Designing a small helical binder for a subtilisin inhibitor domain

A lysine projects from a beta strand of the target, offering a partner both a greasy stem and a positively charged tip. Around it lies a sheet surface of hydrophobic and small polar side chains. The target is a subtilisin inhibitor domain-containing protein from Actinokineospora, possibly just one domain of it.

Target sequence: MAAEPGASFVLTTQWLNSGNTKAAILNCDPTDGSTHADPQAACDALKSVNADFDALPDTSRPCPYNYDPVVVTAKGDWYGDYVFFTREYSNQCVAIVSSNDVFGY

Starting design, a 73-residue minibinder: RERRRRRRRRRRRARRLRRQFEFFMEEFTPGDFNESVLPVLIYLFREAKESGNEEFAKKVLERILRFLKKLSQ

Structure prediction before any mutation:
Amino acid sequence: MAAEPGASFVLTTQWLNSGNTKAAILNCDPTDGSTHADPQAACDALKSVNADFDALPDTSRPCPYNYDPVVVTAKGDWYGDYVFFTREYSNQCVAIVSSNDVFGY
Amino acid sequence: RERRRRRRRRRRRARRLRRQFEFFMEEFTPGDFNESVLPVLIYLFREAKESGNEEFAKKVLERILRFLKKLSQ
Repeated sequence: MAAEPGASFVLTTQWLNSGNTKAAILNCDPTDGSTHADPQAACDALKSVNADFDALPDTSRPCPYNYDPVVVTAKGDWYGDYVFFTREYSNQCVAIVSSNDVFGY
Repeated sequence: RERRRRRRRRRRRARRLRRQFEFFMEEFTPGDFNESVLPVLIYLFREAKESGNEEFAKKVLERILRFLKKLSQ
């Protein structure tokens, strides 16, 4: 079994119209056991902003303008400190692009 | 020394898994079923079993079985 991660999150996305949800585990240092699509990249992005999700860089990929709103949530422990983030986006693509793919799972 | 370090590591893991489960359950109201979240429950179950936390593993397994039962209906 890998060492205990220095950071861990439960990440969720909820589609407001349907009630559909997705969730992922993101572990950092090490990433072992993560269910995220690219855990190392997500961890690197969060490290660059010290887990300030509002500061995550936009990837600048274009998204469709359709309105299919989602709410994302991150709840976790970042090197000993509790972190909570939630935000509504106009659609899933915007949520992924605006978070440097952290909400891409 | 090694025994004390192993016990501390196991305790830290148990706290993390419990918090992750609590965070997950806060986002999913009772009765909601969603196949896309099953990998998270499987992760928590596996980690609990590997750390020897049998009481917690049973709790997570009960939730997995509840989701699977709902899927079969």

All structures and outcomes here are computed predictions, untested by experiment.

That lysine is K75. At the start, binder helix 1 meets it with F23, E26 and E27, while R13 and R16 reach the target loop around E4. A binder loop passes target T21, and helix 2 lies along target K22 through N27. Each variant is made from the best design so far, and its substitutions carry forward only if it improves on that design.

The first variant combines R13K and Q20N. Versus the starting design, it is predicted to bind far more weakly. In helix 1, R13 rests against target M1 and E4, and Q20 against target V10. Both substitutions look conservative, one keeping the charge and the other the amide, yet the variant cannot be placed reliably on the target. There are no new contacts to tell us which is responsible.

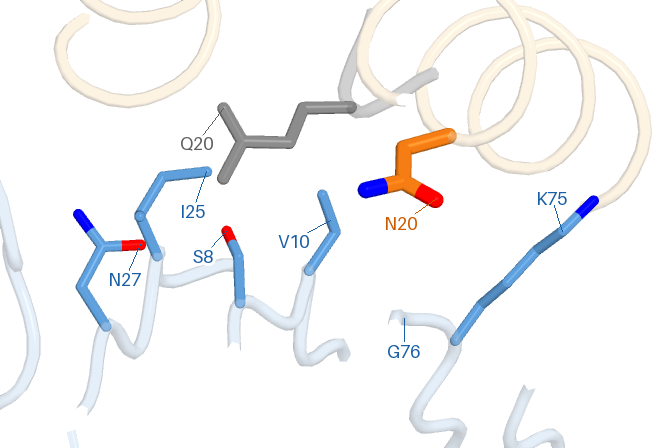
Binder substitution Q20N near target S8, V10 and I25, with the old side chain gray, the new one orange and target residues blue. Here and below, any dashes link polar atoms that lie close in one sampled model; the text follows the consensus of the predictions, so the two can differ.

Q20L with V37Q is expected to make the binder far more potent at binding. In helix 1, L20 covers target S8, F9 and V10, where glutamine reached only V10. In helix 2, Q37 trades valine's packing against target A23 for a hydrogen bond to the backbone of target T21. Broader hydrophobic contact and a new polar anchor could each help, and we cannot divide the credit. Both substitutions carry forward.

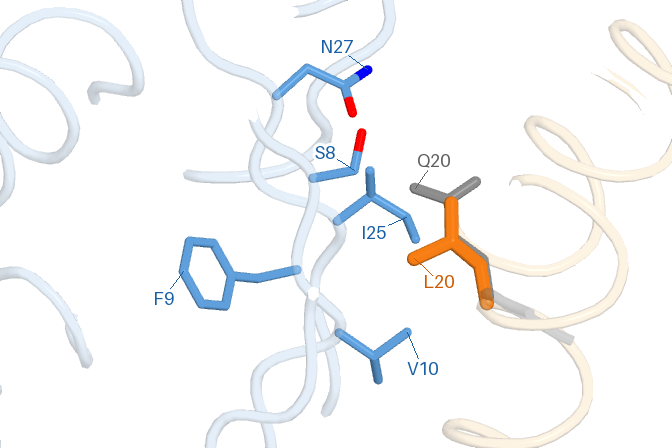
Binder substitution Q20L beside target S8, F9 and V10.

A quick look at F24D with F28S: the pair is predicted to hurt binding badly. F24 in helix 1 lies against target V10 and A23, and F28 in the loop against target T21 and A23. With both rings gone, no dependable bound arrangement emerges. A carboxylate facing valine and alanine is a plausible liability, but the substitutions are not separated here.

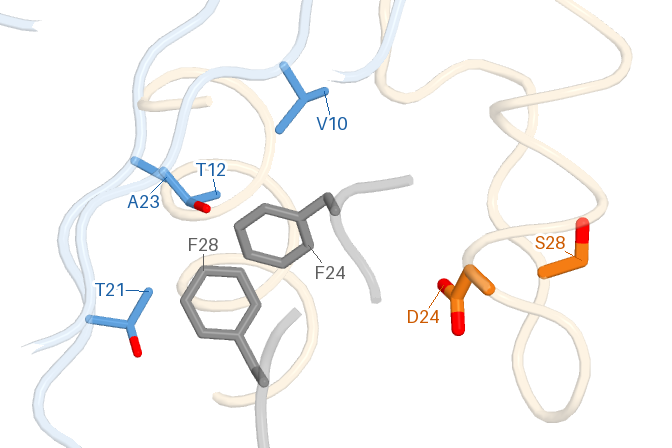
F28S and F24D, overlaid on the earlier pose, near target V10, T12, T21 and A23.

Within the binding region, F23K with S36R strongly disfavors predicted binding. The F23 ring sits among target V10, K75, G76 and Y82, while S36 in helix 2 touches target K22 and hydrogen-bonds to the backbone of A23. The variant's placement is uncertain. We might suspect repulsion, since each new positive charge is introduced near a target lysine, as well as the loss of the ring.

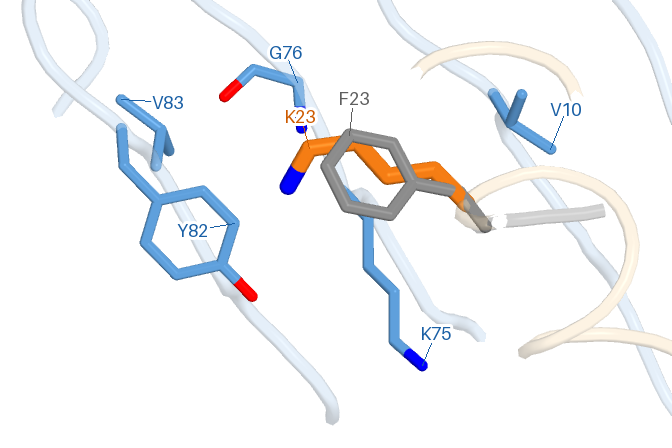
F23K, overlaid on the earlier pose, near target V10, K75, G76 and Y82.

Now take F23D with N34D versus the best design so far: the variant is predicted to bind far more weakly. D23 makes no lasting contact, and loop residue D34 only grazes target K22, where asparagine rested on both T21 and K22. The binder shifts, bringing its R13 to target D77 and breaking the salt bridge from its R16 to target E4. The new contacts apparently fail to repay the losses.

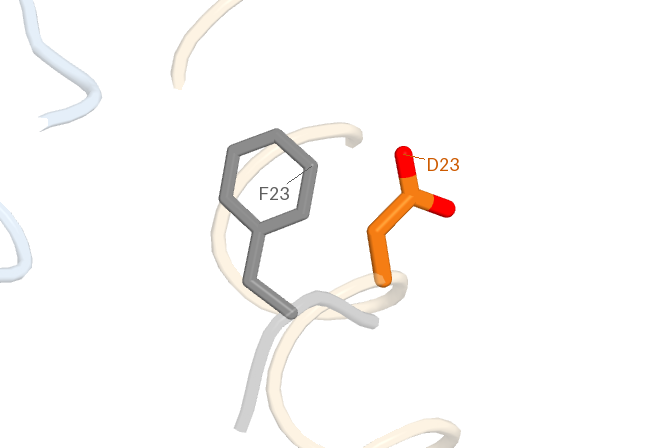
F23D, with the old binder overlaid on the new pose and no target residue near enough to draw.

F28T is expected to make the binder more potent at binding. The loop phenylalanine lay against target T21 and A23, whereas threonine just brushes T21, and neighboring binder residue E27 gains packing against target K75. The contacts do not fully explain the gain, though a smaller side chain may let its neighbors settle better. T28 joins L20 and Q37 in the best design so far.

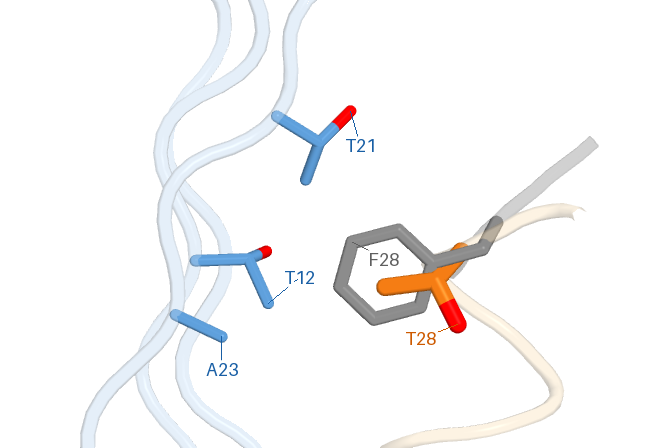
F28T beside target T12, T21 and A23.

Briefly, R16G with Y43T: the pair seems, in prediction, to hurt binding greatly. R16 in helix 1 forms a salt bridge with target E4, touches P5 and hydrogen-bonds to S8. Y43 in helix 2 lies against target I25 and G33 and hydrogen-bonds to N27. No reliable complex is found for the variant. Both replacements lack the original reach, and glycine can also loosen a helix, so either could be responsible.

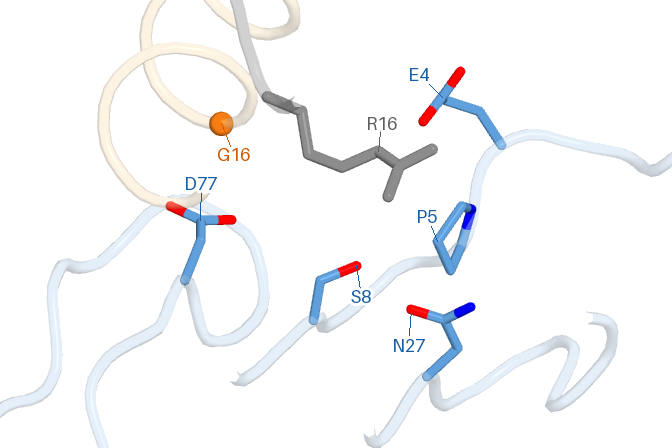
R16G, overlaid on the earlier pose, near target E4, P5 and S8.

At the interface, E27M with D32K has a roughly neutral influence on computed binding. M27 gives up the salt bridge to target K75 but extends its packing from T12, T73 and K75 to V10, L11 and A74. In the binder loop, K32 hydrogen-bonds to the target backbone at S18 instead of N20, and touches G19. These look like even trades, and neither is kept.

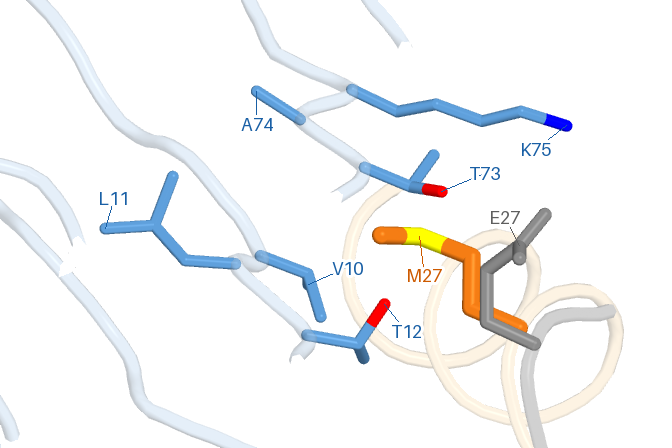
E27M among target V10, L11, T12, T73, A74 and K75.

Compare F23D alone with the best design so far: predicted binding is far weaker. Aspartate holds none of the ring's contacts with target V10, K75, G76 and Y82. Again the binder shifts, its R13 finding target D77 as its R16 leaves E4. This substitution is therefore enough to do the damage, probably because a short, charged side chain cannot cover a largely nonpolar patch.

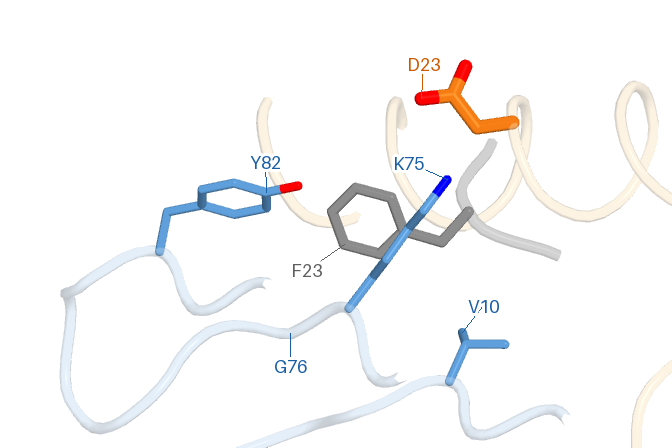
F23D near target V10, K75, G76 and Y82.

E27M alone is expected to leave the binder about equally potent. Methionine again spreads over the target strands carrying V10 and K75, while binder F24 loses touch with target A23. Added hydrophobic contact may roughly compensate for the missing salt bridge. E27 stays.

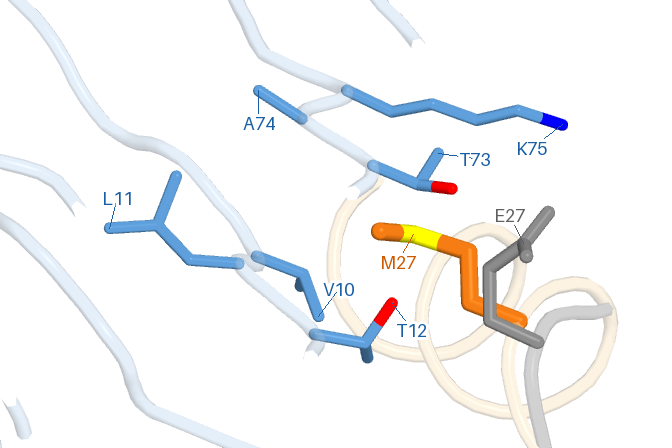
E27M beside target V10, T12, T73 and K75.

A quick look at R13N: it seems neutral for predicted binding. Asparagine in helix 1 still touches target E4, as arginine did, although binder R16 loses its salt bridge to E4. This suggests that neither the charge at position 13 nor that ion pair is essential. The substitution is not kept.

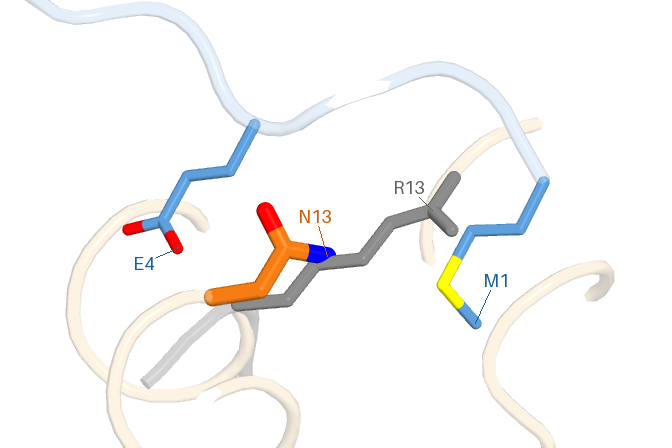
R13N near target M1 and E4.

Within the binder loop, D32K alone has little influence on modelled binding. Aspartate hydrogen-bonds to the backbone of target N20, and lysine to that of S18. A backbone offers both donors and acceptors, which may be why either charge finds a partner here. D32 stays.

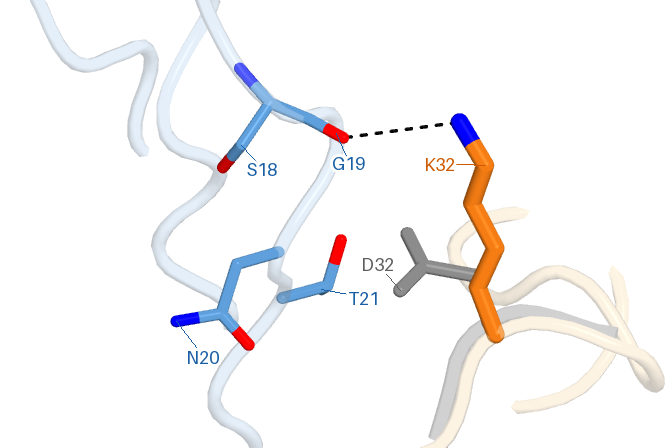
D32K beside target S18, G19, N20 and T21.

Set R13E with E27N against the best design so far: the variant is predicted to bind far more weakly. E13 brings a negative charge close to target E4. N27 still touches target T12 and T73 but loses K75 entirely, and a new salt bridge from binder R19 to target D77 does not rescue the design. Each position tolerated a different substitution earlier, so the likely causes are repulsion at 13, loss of reach at 27, or both.

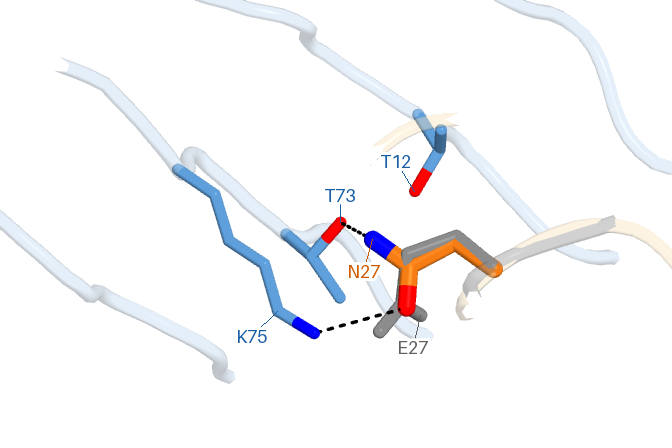
E27N beside target T12, T73 and K75.

Y43M is expected to render the binder far less potent at binding. Methionine in helix 2 keeps contact with target I25 and picks up A23 and A24, but loses tyrosine's contact with G33 and its hydrogen bond to N27. Binder P39 also parts from target T35. Hydrophobicity alone seems insufficient here, and the rigid ring with its polar tip probably fits better.

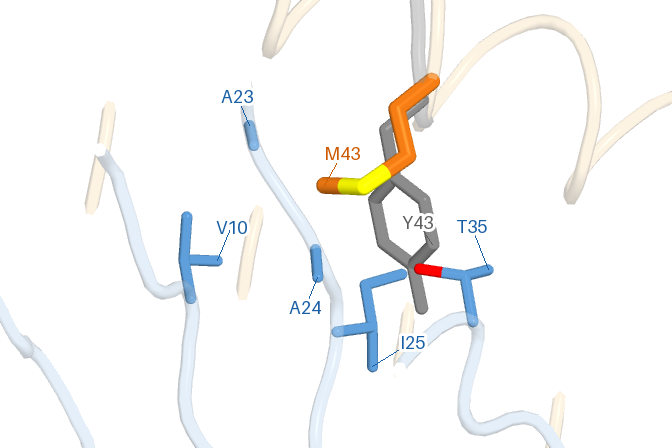
Y43M near target A23, A24, I25 and T35, with the old binder overlaid on the new pose.

In brief, F23E: it is predicted to hurt binding. Glutamate exchanges the ring's packing for a salt bridge with target K75, and the binder shifts, drawing its R13 and R16 away from target E4. The loss is milder than with aspartate, perhaps because the longer acid can reach the lysine. Even so, the ion pair does not appear to replace the ring.

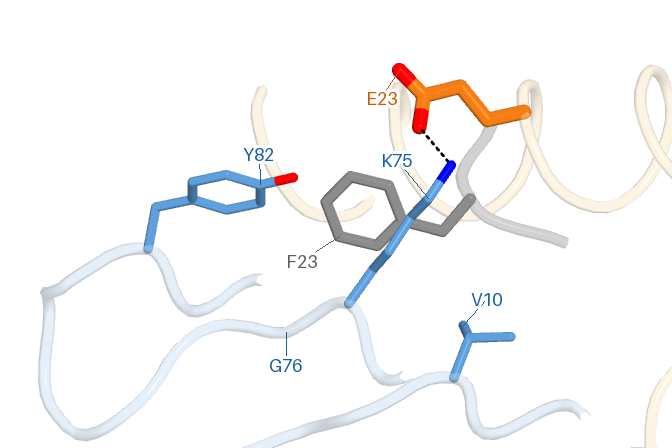
F23E near target V10, K75, G76 and Y82.

On the binding face of helix 1, F23Q strongly disfavors computed binding. Glutamine touches target K75 but loses V10, G76 and Y82. Because it is neutral, unwanted charge cannot be the whole explanation at this position. What all the replacements tried here share is the loss of a broad aromatic surface.

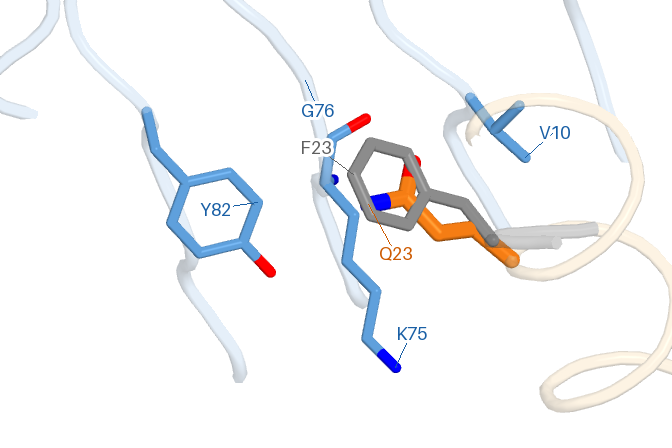
F23Q near target V10, K75, G76 and Y82.

Consider L20I versus the best design so far: predicted binding is far weaker. Leucine lies along target S8, F9 and V10. Isoleucine keeps V10 but otherwise contacts K75, G76 and Y82, the patch that binder F23 occupies in the best design so far. The two side chains are isomers, so shape is the likely issue. Branching next to the backbone may direct the bulk away from S8 and F9, and it generally suits a helix less well.

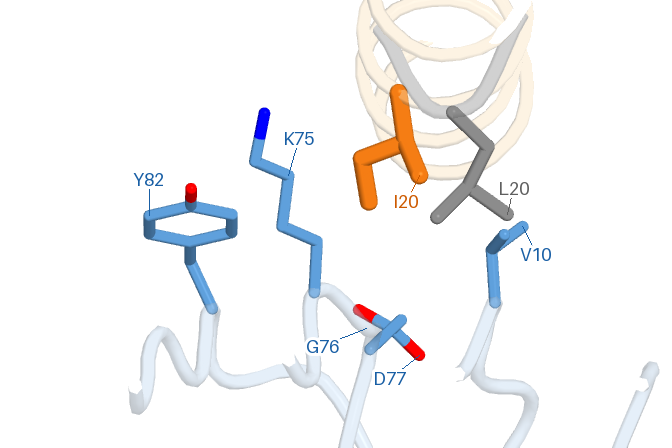
L20I near target V10, K75, G76 and Y82, with the old binder overlaid on the new pose.

D32K with N34D is expected to leave binding about as strong as before. K32 again exchanges target N20 for S18 and G19. D34 loses asparagine's hydrogen bond to target N20 but still rests on T21 and K22. This binder loop seems able to rearrange its polar contacts at little cost, and neither substitution is kept.

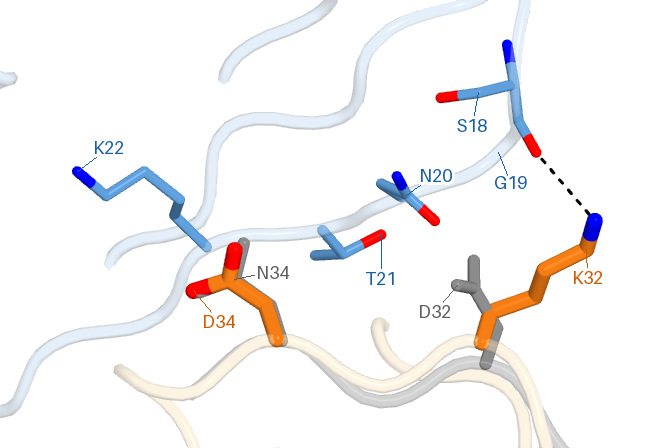
D32K and N34D beside target S18, G19, N20, T21 and K22.

The best design overall carries Q20L, F28T and V37Q. It is predicted to bind far better than the starting design, and its interface is modelled with confidence.

Final design: RERRRRRRRRRRRARRLRRLFEFFMEETTPGDFNESQLPVLIYLFREAKESGNEEFAKKVLERILRFLKKLSQ

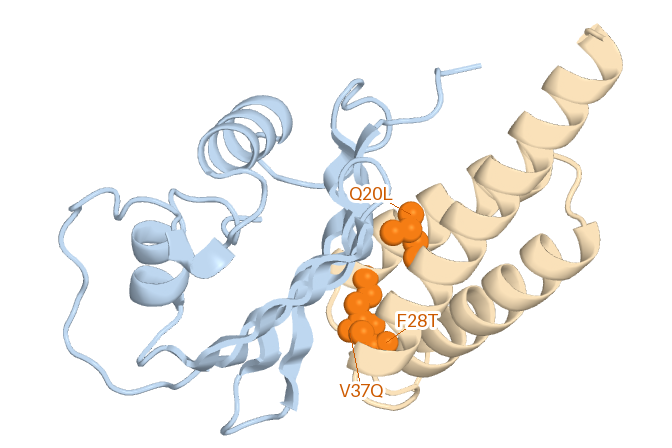
The whole final complex, with the target pale blue, the binder pale orange and the side chains changed by Q20L, F28T and V37Q as orange spheres.

For this target, the predictions favor well-shaped hydrophobic side chains laid across the sheet. Three binder positions have the clearest support from single substitutions: leucine at 20 over target S8, F9 and V10, phenylalanine at 23 among V10, K75, G76 and Y82, and tyrosine at 43 reaching I25, G33 and N27. Binder R16, F24, S36 and Q37 also contact the target, but they were changed only in pairs, so their individual worth is unresolved.

Around this core, the predictions favor threonine over phenylalanine at binder position 28, and accept either glutamate or methionine at 27, both long enough to reach target K75. Positions 13, 32 and 34 tolerate some polar alternatives. The changes to avoid are polar or charged residues at 23, isoleucine at 20, loss of the tyrosine at 43, and the combination of an acid facing target E4 with a shortened side chain at 27.